Substitutions in a minibinder against an Acinetobacter DUF2158 protein

The target is a DUF2158 domain-containing protein from Acinetobacter.

Target sequence: MAKSKFSIGDSVYLKSGGPKMTVTNLAEKSTGRITVYTQWFVGQKANAMNAHEDSFTTEDPNPQKEISEKK

Starting binder sequence: SARFIMVARRFLSTARRVDPEAAERNRHYLNELARASELYEKRRIIKIIFKLLKELEKKYPNHRELSFRITTLRSVLQNMLENTEEELAAQ

Folding the sequences together gives this model.
């Protein structure tokens, strides 16, 4: 796997779903693993999470979400 | 590091416009962190800054720009704290 597949400023999703998030920091652990820090807004509050970079994708994991939600 | 300095500078710029007294308190400890050479001192200072950021966030819960800057700075400090903890564990 590349040293980091994301850059600060990228738009990403958790592979499991959830909101579109912005990458705001990257950190390499002593083991070589890359932690990605993300943020997104709910109203005026910035929410944040972080996880191993393999938790994230640039593609919406639910590309037909709006169709599914209208059933 | 260059990332820390940039993030801290942007936070302070926003904080000064919102609450100059709180910005000065944070600036003091951010400068002390930048100068700290001892690992226990770095850890102590980072924890103080976390408390100050929480207080500022509570005081201005609906300020979008400030919320973003606080949250970004917190992520950089968390990484610094984790690195400091690893170095302490290696002693």
């Amino acid at each position: 796997m590349a040293k980091s597949k994301f850059s600060i400023g990228d738009s990403v999703y958790l592979k499991s779903g959830g909101p579109k998030m912005t990458v705001t920091n990257l950190a390499e652990k002593s083991t070589g693993r890359i932690t990605v820090y993300t943020q997104w807004f709910v109203g005026q509050k910035a929410n944040a999470m972080n996880a191993h970079e393999d938790s994230f994708t640039t593609e919406d994991p639910n590309p037909q979400k709006e169709i599914s939600e209208k059933k | 590091s260059a990332r820390f300095i940039m993030v801290a500078r942007r936070f302070l710029s926003t904080a000064r416009r919102v609450d100059p007294e709180a910005a000065e308190r944070n600036r003091h400890y951010l400068n002390e962190l930048a100068r700290a050479s001892e690992l226990y001192e770095k850890r102590r200072i980072i924890k103080i800054i976390f408390k100050l950021l929480k207080e500022l966030e509570k005081k201005y819960p609906n300020h979008r720009e400030l919320s973003f800057r606080i949250t970004t700075l917190r992520s950089v400090l968390q990484n610094m704290l984790e690195n400091t903890e690893e170095e302490l564990a290696a002693q």

All structures and binding outcomes described here are computed predictions, not measurements.

The first candidate is R3E+S67H. Binder R3, in helix 1, rests against target I8 and hydrogen-bonds to the backbone of target T24, while binder S67, in helix 4, bonds to the backbone of target A46. The pair greatly underperforms the starting design in silico, with no reliable binding pose. Reversing a charge or enlarging the serine could each break a backbone bond.

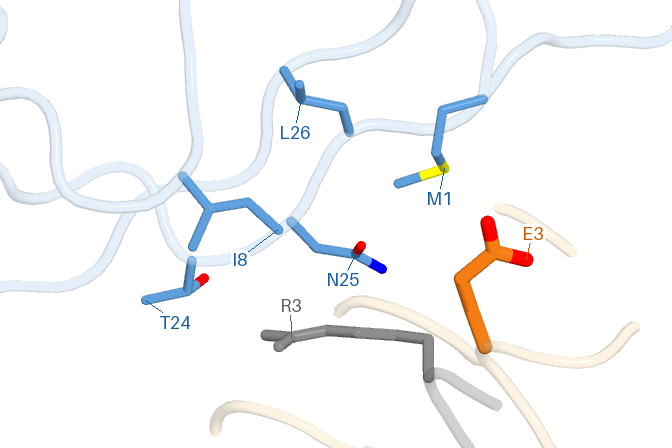
R3E near target I8, T24 and N25, with the old side chain gray, the new one orange and target residues blue. The close-ups each come from a single predicted structure, whose polar contacts are dashed; only those that persist from model to model count as bonds in the text.

R3T+R64I replaces the same arginine along with binder R64, which lies in helix 4 against target F41 and Q44 and hydrogen-bonds to the target's G43 backbone. This is a far poorer predicted binder, and its placement is uncertain. Both shorter, branched side chains probably lack the reach to make the arginines' bonds.

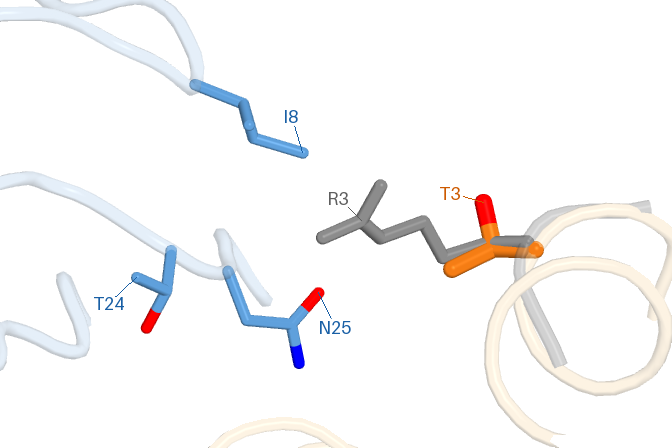
R3T laid onto the earlier design's pose, near target I8, T24 and N25.

T71V alters a helix 4 threonine that sits against target Q39 and A46. It underperforms the start by a wide margin in silico, and no dependable complex emerges. Valine has nearly the same shape with a methyl in place of the hydroxyl, which suggests that polarity matters here.

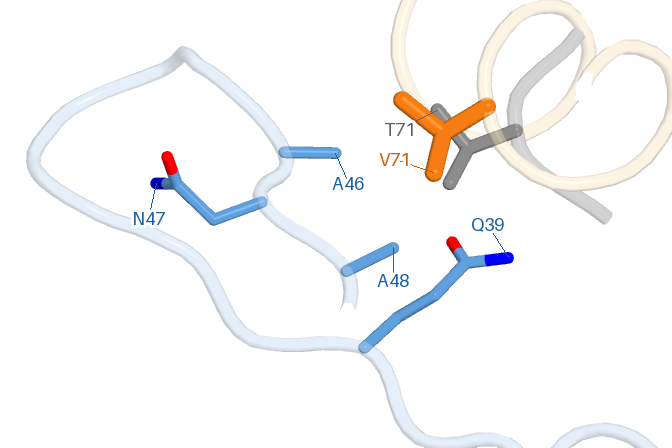
T71V beside target Q39, A46 and A48.

F68W+N79I changes two helix 4 residues: F68 touches target T24, Q39 and F41, and N79 touches target A27. The candidate is a far better predicted binder and becomes the best design so far, so both substitutions carry forward. Binder W68 now meets target T22, Q39, W40 and F41, and the backbones of binder W68 and T72 hydrogen-bond to target Q39. Binder I79 spans target N25, A27 and Y37. Broader nonpolar coverage of the target's strands probably outweighs the loss of binder R3's contacts and of the bond from binder E86 to target S30, though this candidate cannot separate the two substitutions.

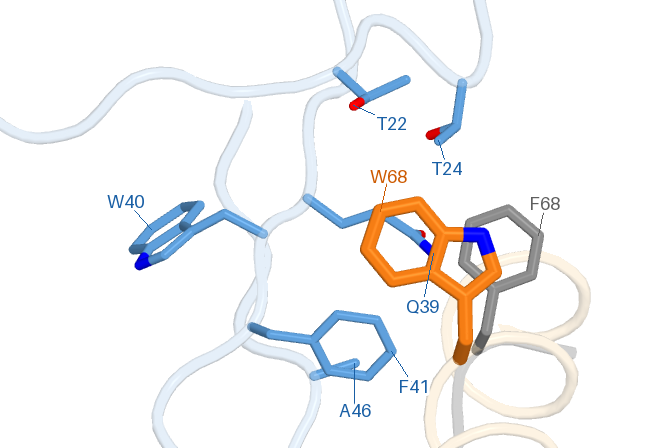
F68W among target T22, T24, Q39, W40 and F41.

Next comes E82F, at a helix 4 glutamate that forms a salt bridge with target K29. In silico it heavily underperforms the best design so far and has no trustworthy pose. Phenylalanine cannot supply the charge that pairs with the lysine, a plausible cause.

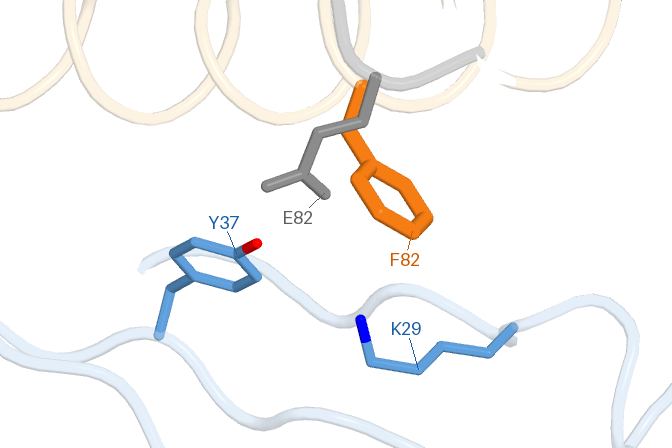
E82F near target K29 and Y37.

W68Y+V76I replaces the tryptophan covering target T22, Q39, W40 and F41, plus a helix 4 valine that grazes target N25. The result is a much poorer predicted binder. Binder I76 settles against target N25 and binder R3 re-engages, but Y68 reverts to the contacts phenylalanine made. Binder T72 also loses its backbone bond, and binder S75 leaves target Y37. The smaller ring is the likelier cause.

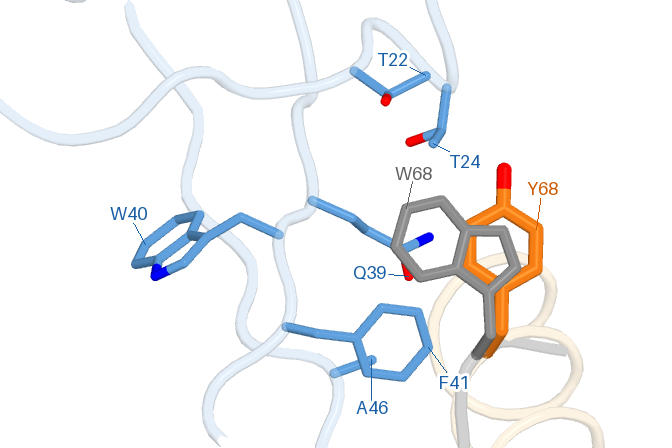
W68Y among target T22, T24, Q39, W40 and F41.

S67N+T71V changes the serine bonded to the target's A46 backbone and the threonine against target Q39 and A46. It underperforms the best design so far in silico. Both new residues keep their predecessors' contacts, so the contacts do not explain the decline.

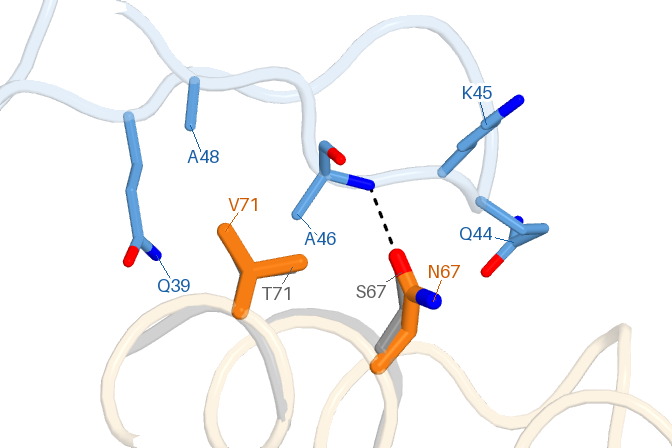
S67N+T71V near target Q39, K45 and A46.

In S75K+E86K, lysines replace two helix 4 residues: S75, which lies against target Y37, and E86, which now only brushes target S30. This candidate is a far poorer predicted binder, with no clear placement. Lysine may crowd target Y37, or the added positive charge may be unwelcome near target K29.

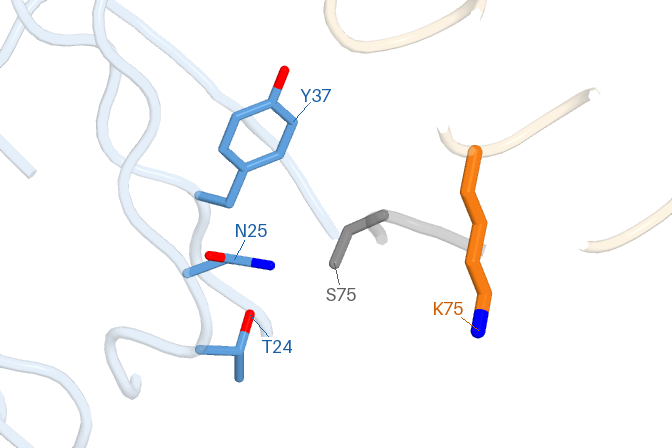
S75K laid onto the earlier design's pose, near target T24, N25 and Y37.

W68L puts an aliphatic side chain where the indole meets target T22, Q39, W40 and F41. It underperforms sharply in silico, leaving the binding pose unresolved. Leucine is probably too small to cover the surface that the broad, flat ring occupies.

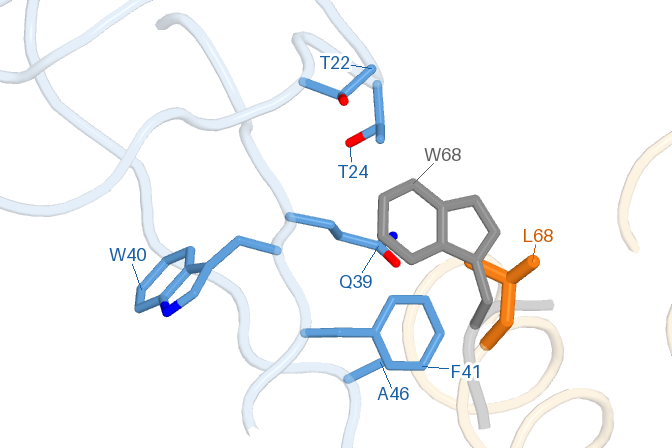
W68L with target T22, Q39, W40 and F41.

W68F returns that same tryptophan to the starting phenylalanine while keeping binder I79. It is a much poorer predicted binder than the best design so far. The ring trades target T22 and W40 for T24, both backbone bonds to target Q39 disappear, and binder I79 loses target N25. This isolates a large contribution from tryptophan, which seems to set how helix 4 sits on the strands.

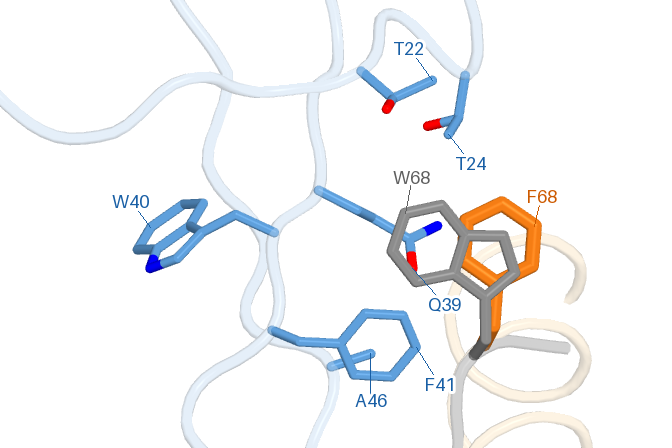
W68F with target T22, T24, Q39, W40 and F41.

R64L+E86S replaces the arginine that engages target F41, G43 and Q44, and the glutamate that skims target S30. The pair underperforms markedly in silico. Binder L64 still touches target F41 and Q44 but cannot bond to the G43 backbone, and binder S86 makes no lasting contact. Binder S75 and I79 also lose target Y37 and N25, respectively, so the arginine's bond may help seat the whole helix.

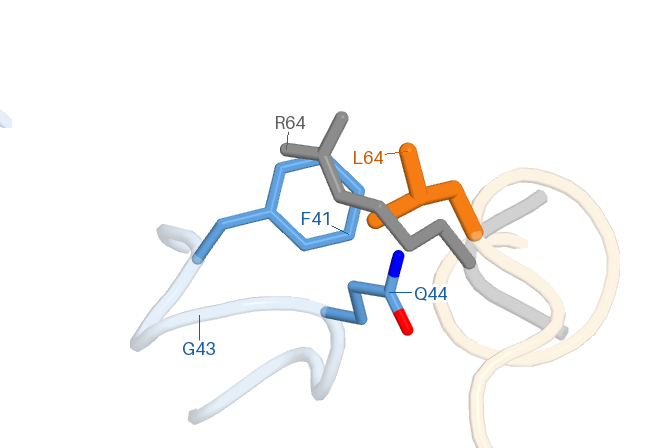
R64L beside target F41, G43 and Q44.

E86S alone changes only the glutamate in marginal contact with target S30. It outperforms the best design so far in silico and is carried forward with F68W+N79I. The serine has no steady partner, but binder R3 regains target I8 and the T24 backbone, and binder loop residue N62 adds a backbone hydrogen bond to target Q44. The benefit therefore appears indirect. The result also points to R64L as the harmful half of the preceding pair.

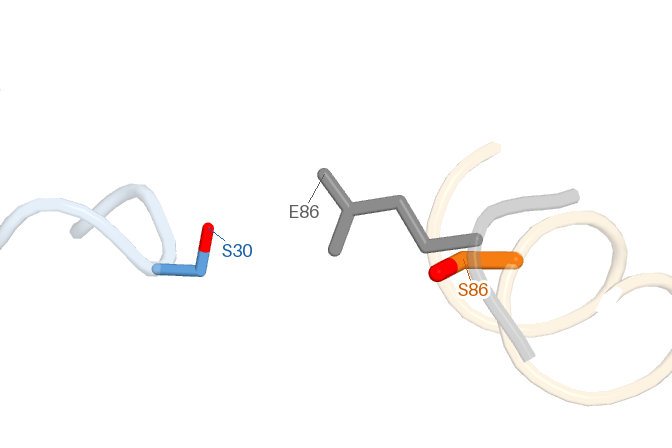
E86S near target S30.

H63Y+R64L changes a loop histidine that lightly touches target Q44, together with the arginine on target F41, G43 and Q44. Against the new best design so far, it is a far poorer predicted binder and cannot be placed reliably. Losing the arginine's hydrogen bond is again a likely factor, while the tyrosine's own effect is unknown.

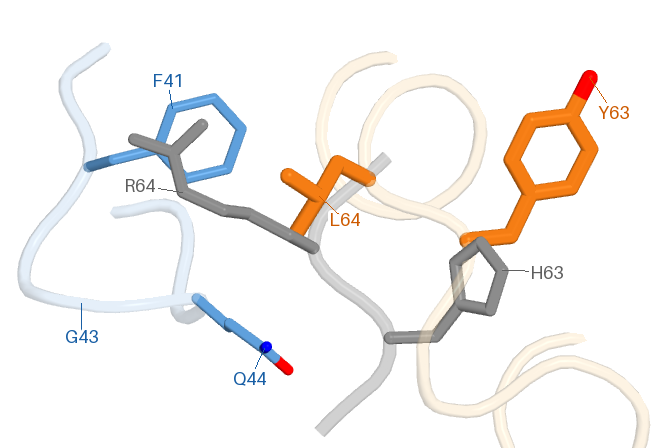
H63Y+R64L near target F41, G43 and Q44.

R64L+E82M combines that arginine substitution with one at binder E82, which in this design only grazes target Y37. It underperforms severely in silico, without a convincing pose. R64L could account for this by itself, so little can be concluded about methionine.

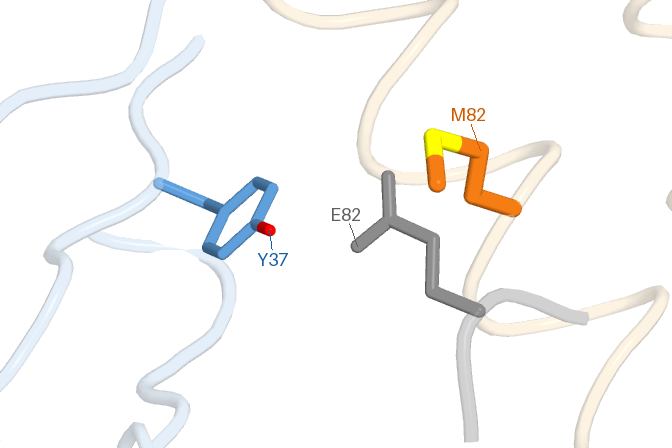
E82M laid onto the earlier design's pose, near target Y37.

T71V is now made on the best design so far, where the threonine still rests on target Q39 and A46. A much poorer predicted binder results. Valine keeps both neighbors, although binder R3 loses target I8 and T24. The local contacts offer no explanation, but the hydroxyl may suit the polar surroundings of target Q39.

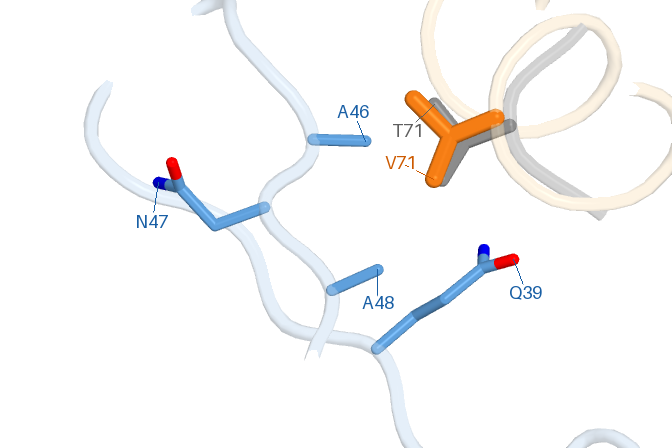
T71V with target Q39, A46, N47 and A48.

W68F is also made with E86S present, removing the indole from target T22, Q39, W40 and F41. It underperforms greatly in silico. Phenylalanine again takes up target T24 in place of T22 and W40, the backbone bonds from binder N62, residue 68 and T72 vanish, and binder I79 leaves target N25. A new salt bridge from binder E57 to target K45 apparently cannot compensate.

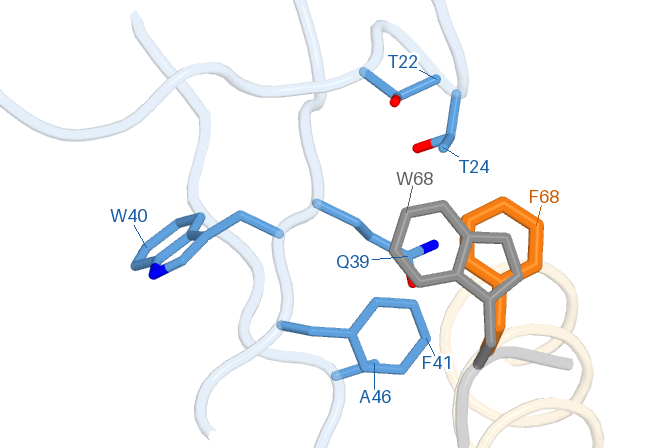
W68F beside target T22, T24, Q39, W40 and F41.

R3L+S67V puts nonpolar residues in place of the arginine on target I8 and T24 and the serine bonded to target A46. This is a far poorer predicted binder, with no settled pose. Neither new side chain can hydrogen-bond to the target's backbone, and either loss could be responsible.

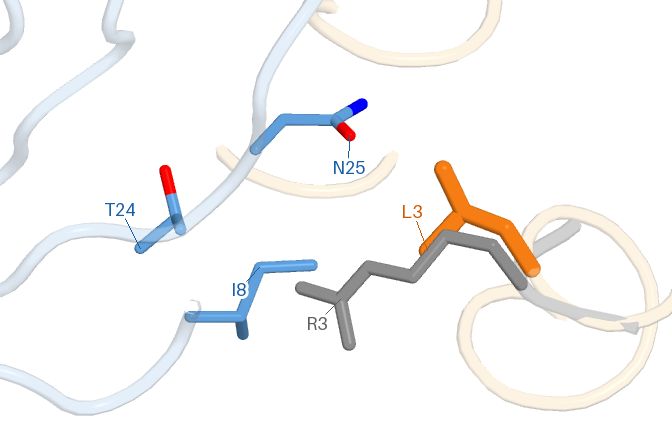
R3L laid onto the earlier design's pose, near target I8, T24 and N25.

R3M+T71L replaces that arginine and the threonine against target Q39 and A46. It underperforms the best design so far in silico. Binder L71 extends to target N47 and A48, and binder W68 gains target A46, but binder M3 finds no stable partner and binder N62 loses its bond. The added packing seems not to repay the lost polar interactions.

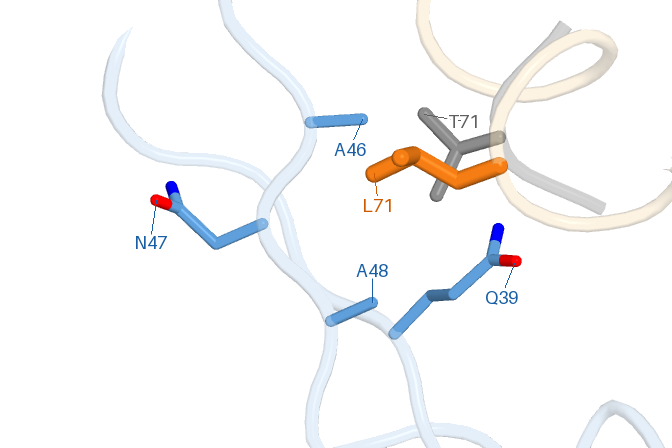
T71L among target Q39, A46, N47 and A48.

The best design overall is F68W+N79I+E86S, a far better predicted binder than the start, with a confidently modelled interface.

Final binder sequence: SARFIMVARRFLSTARRVDPEAAERNRHYLNELARASELYEKRRIIKIIFKLLKELEKKYPNHRELSWRITTLRSVLQIMLENTESELAAQ

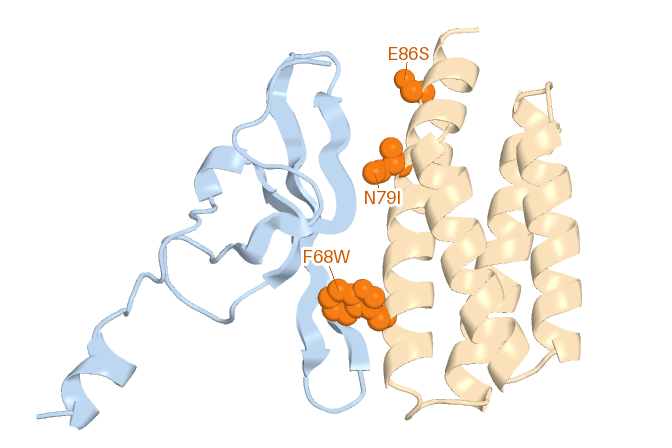
The final complex, with the target pale blue, the binder pale orange and the side chains from F68W+N79I+E86S as orange spheres.

The predictions favor a binder that lays helix 4 across the target's strands around Q39. The clearest preference is tryptophan at binder position 68, covering target T22, Q39, W40 and F41 and accompanied by backbone hydrogen bonds from binder positions 68 and 72 to target Q39. Isoleucine at binder position 79 fits against target N25, A27 and Y37, though its benefit is never tested alone.

Around this core, the predictions favor polar binder residues: arginine at 64 to reach the target's G43 backbone, threonine at 71, and serine over glutamate at 86. Binder R3 and S67, which bond to the target's backbone, are worth keeping, as is binder S75, although the evidence for these comes only from paired substitutions. The changes to avoid are smaller side chains at 68, valine at 71, leucine at 64, phenylalanine at 82, and lysines at 75 and 86 together. Giving up a hydrogen bond to the target's backbone for a nonpolar side chain improves predicted binding in none of these candidates.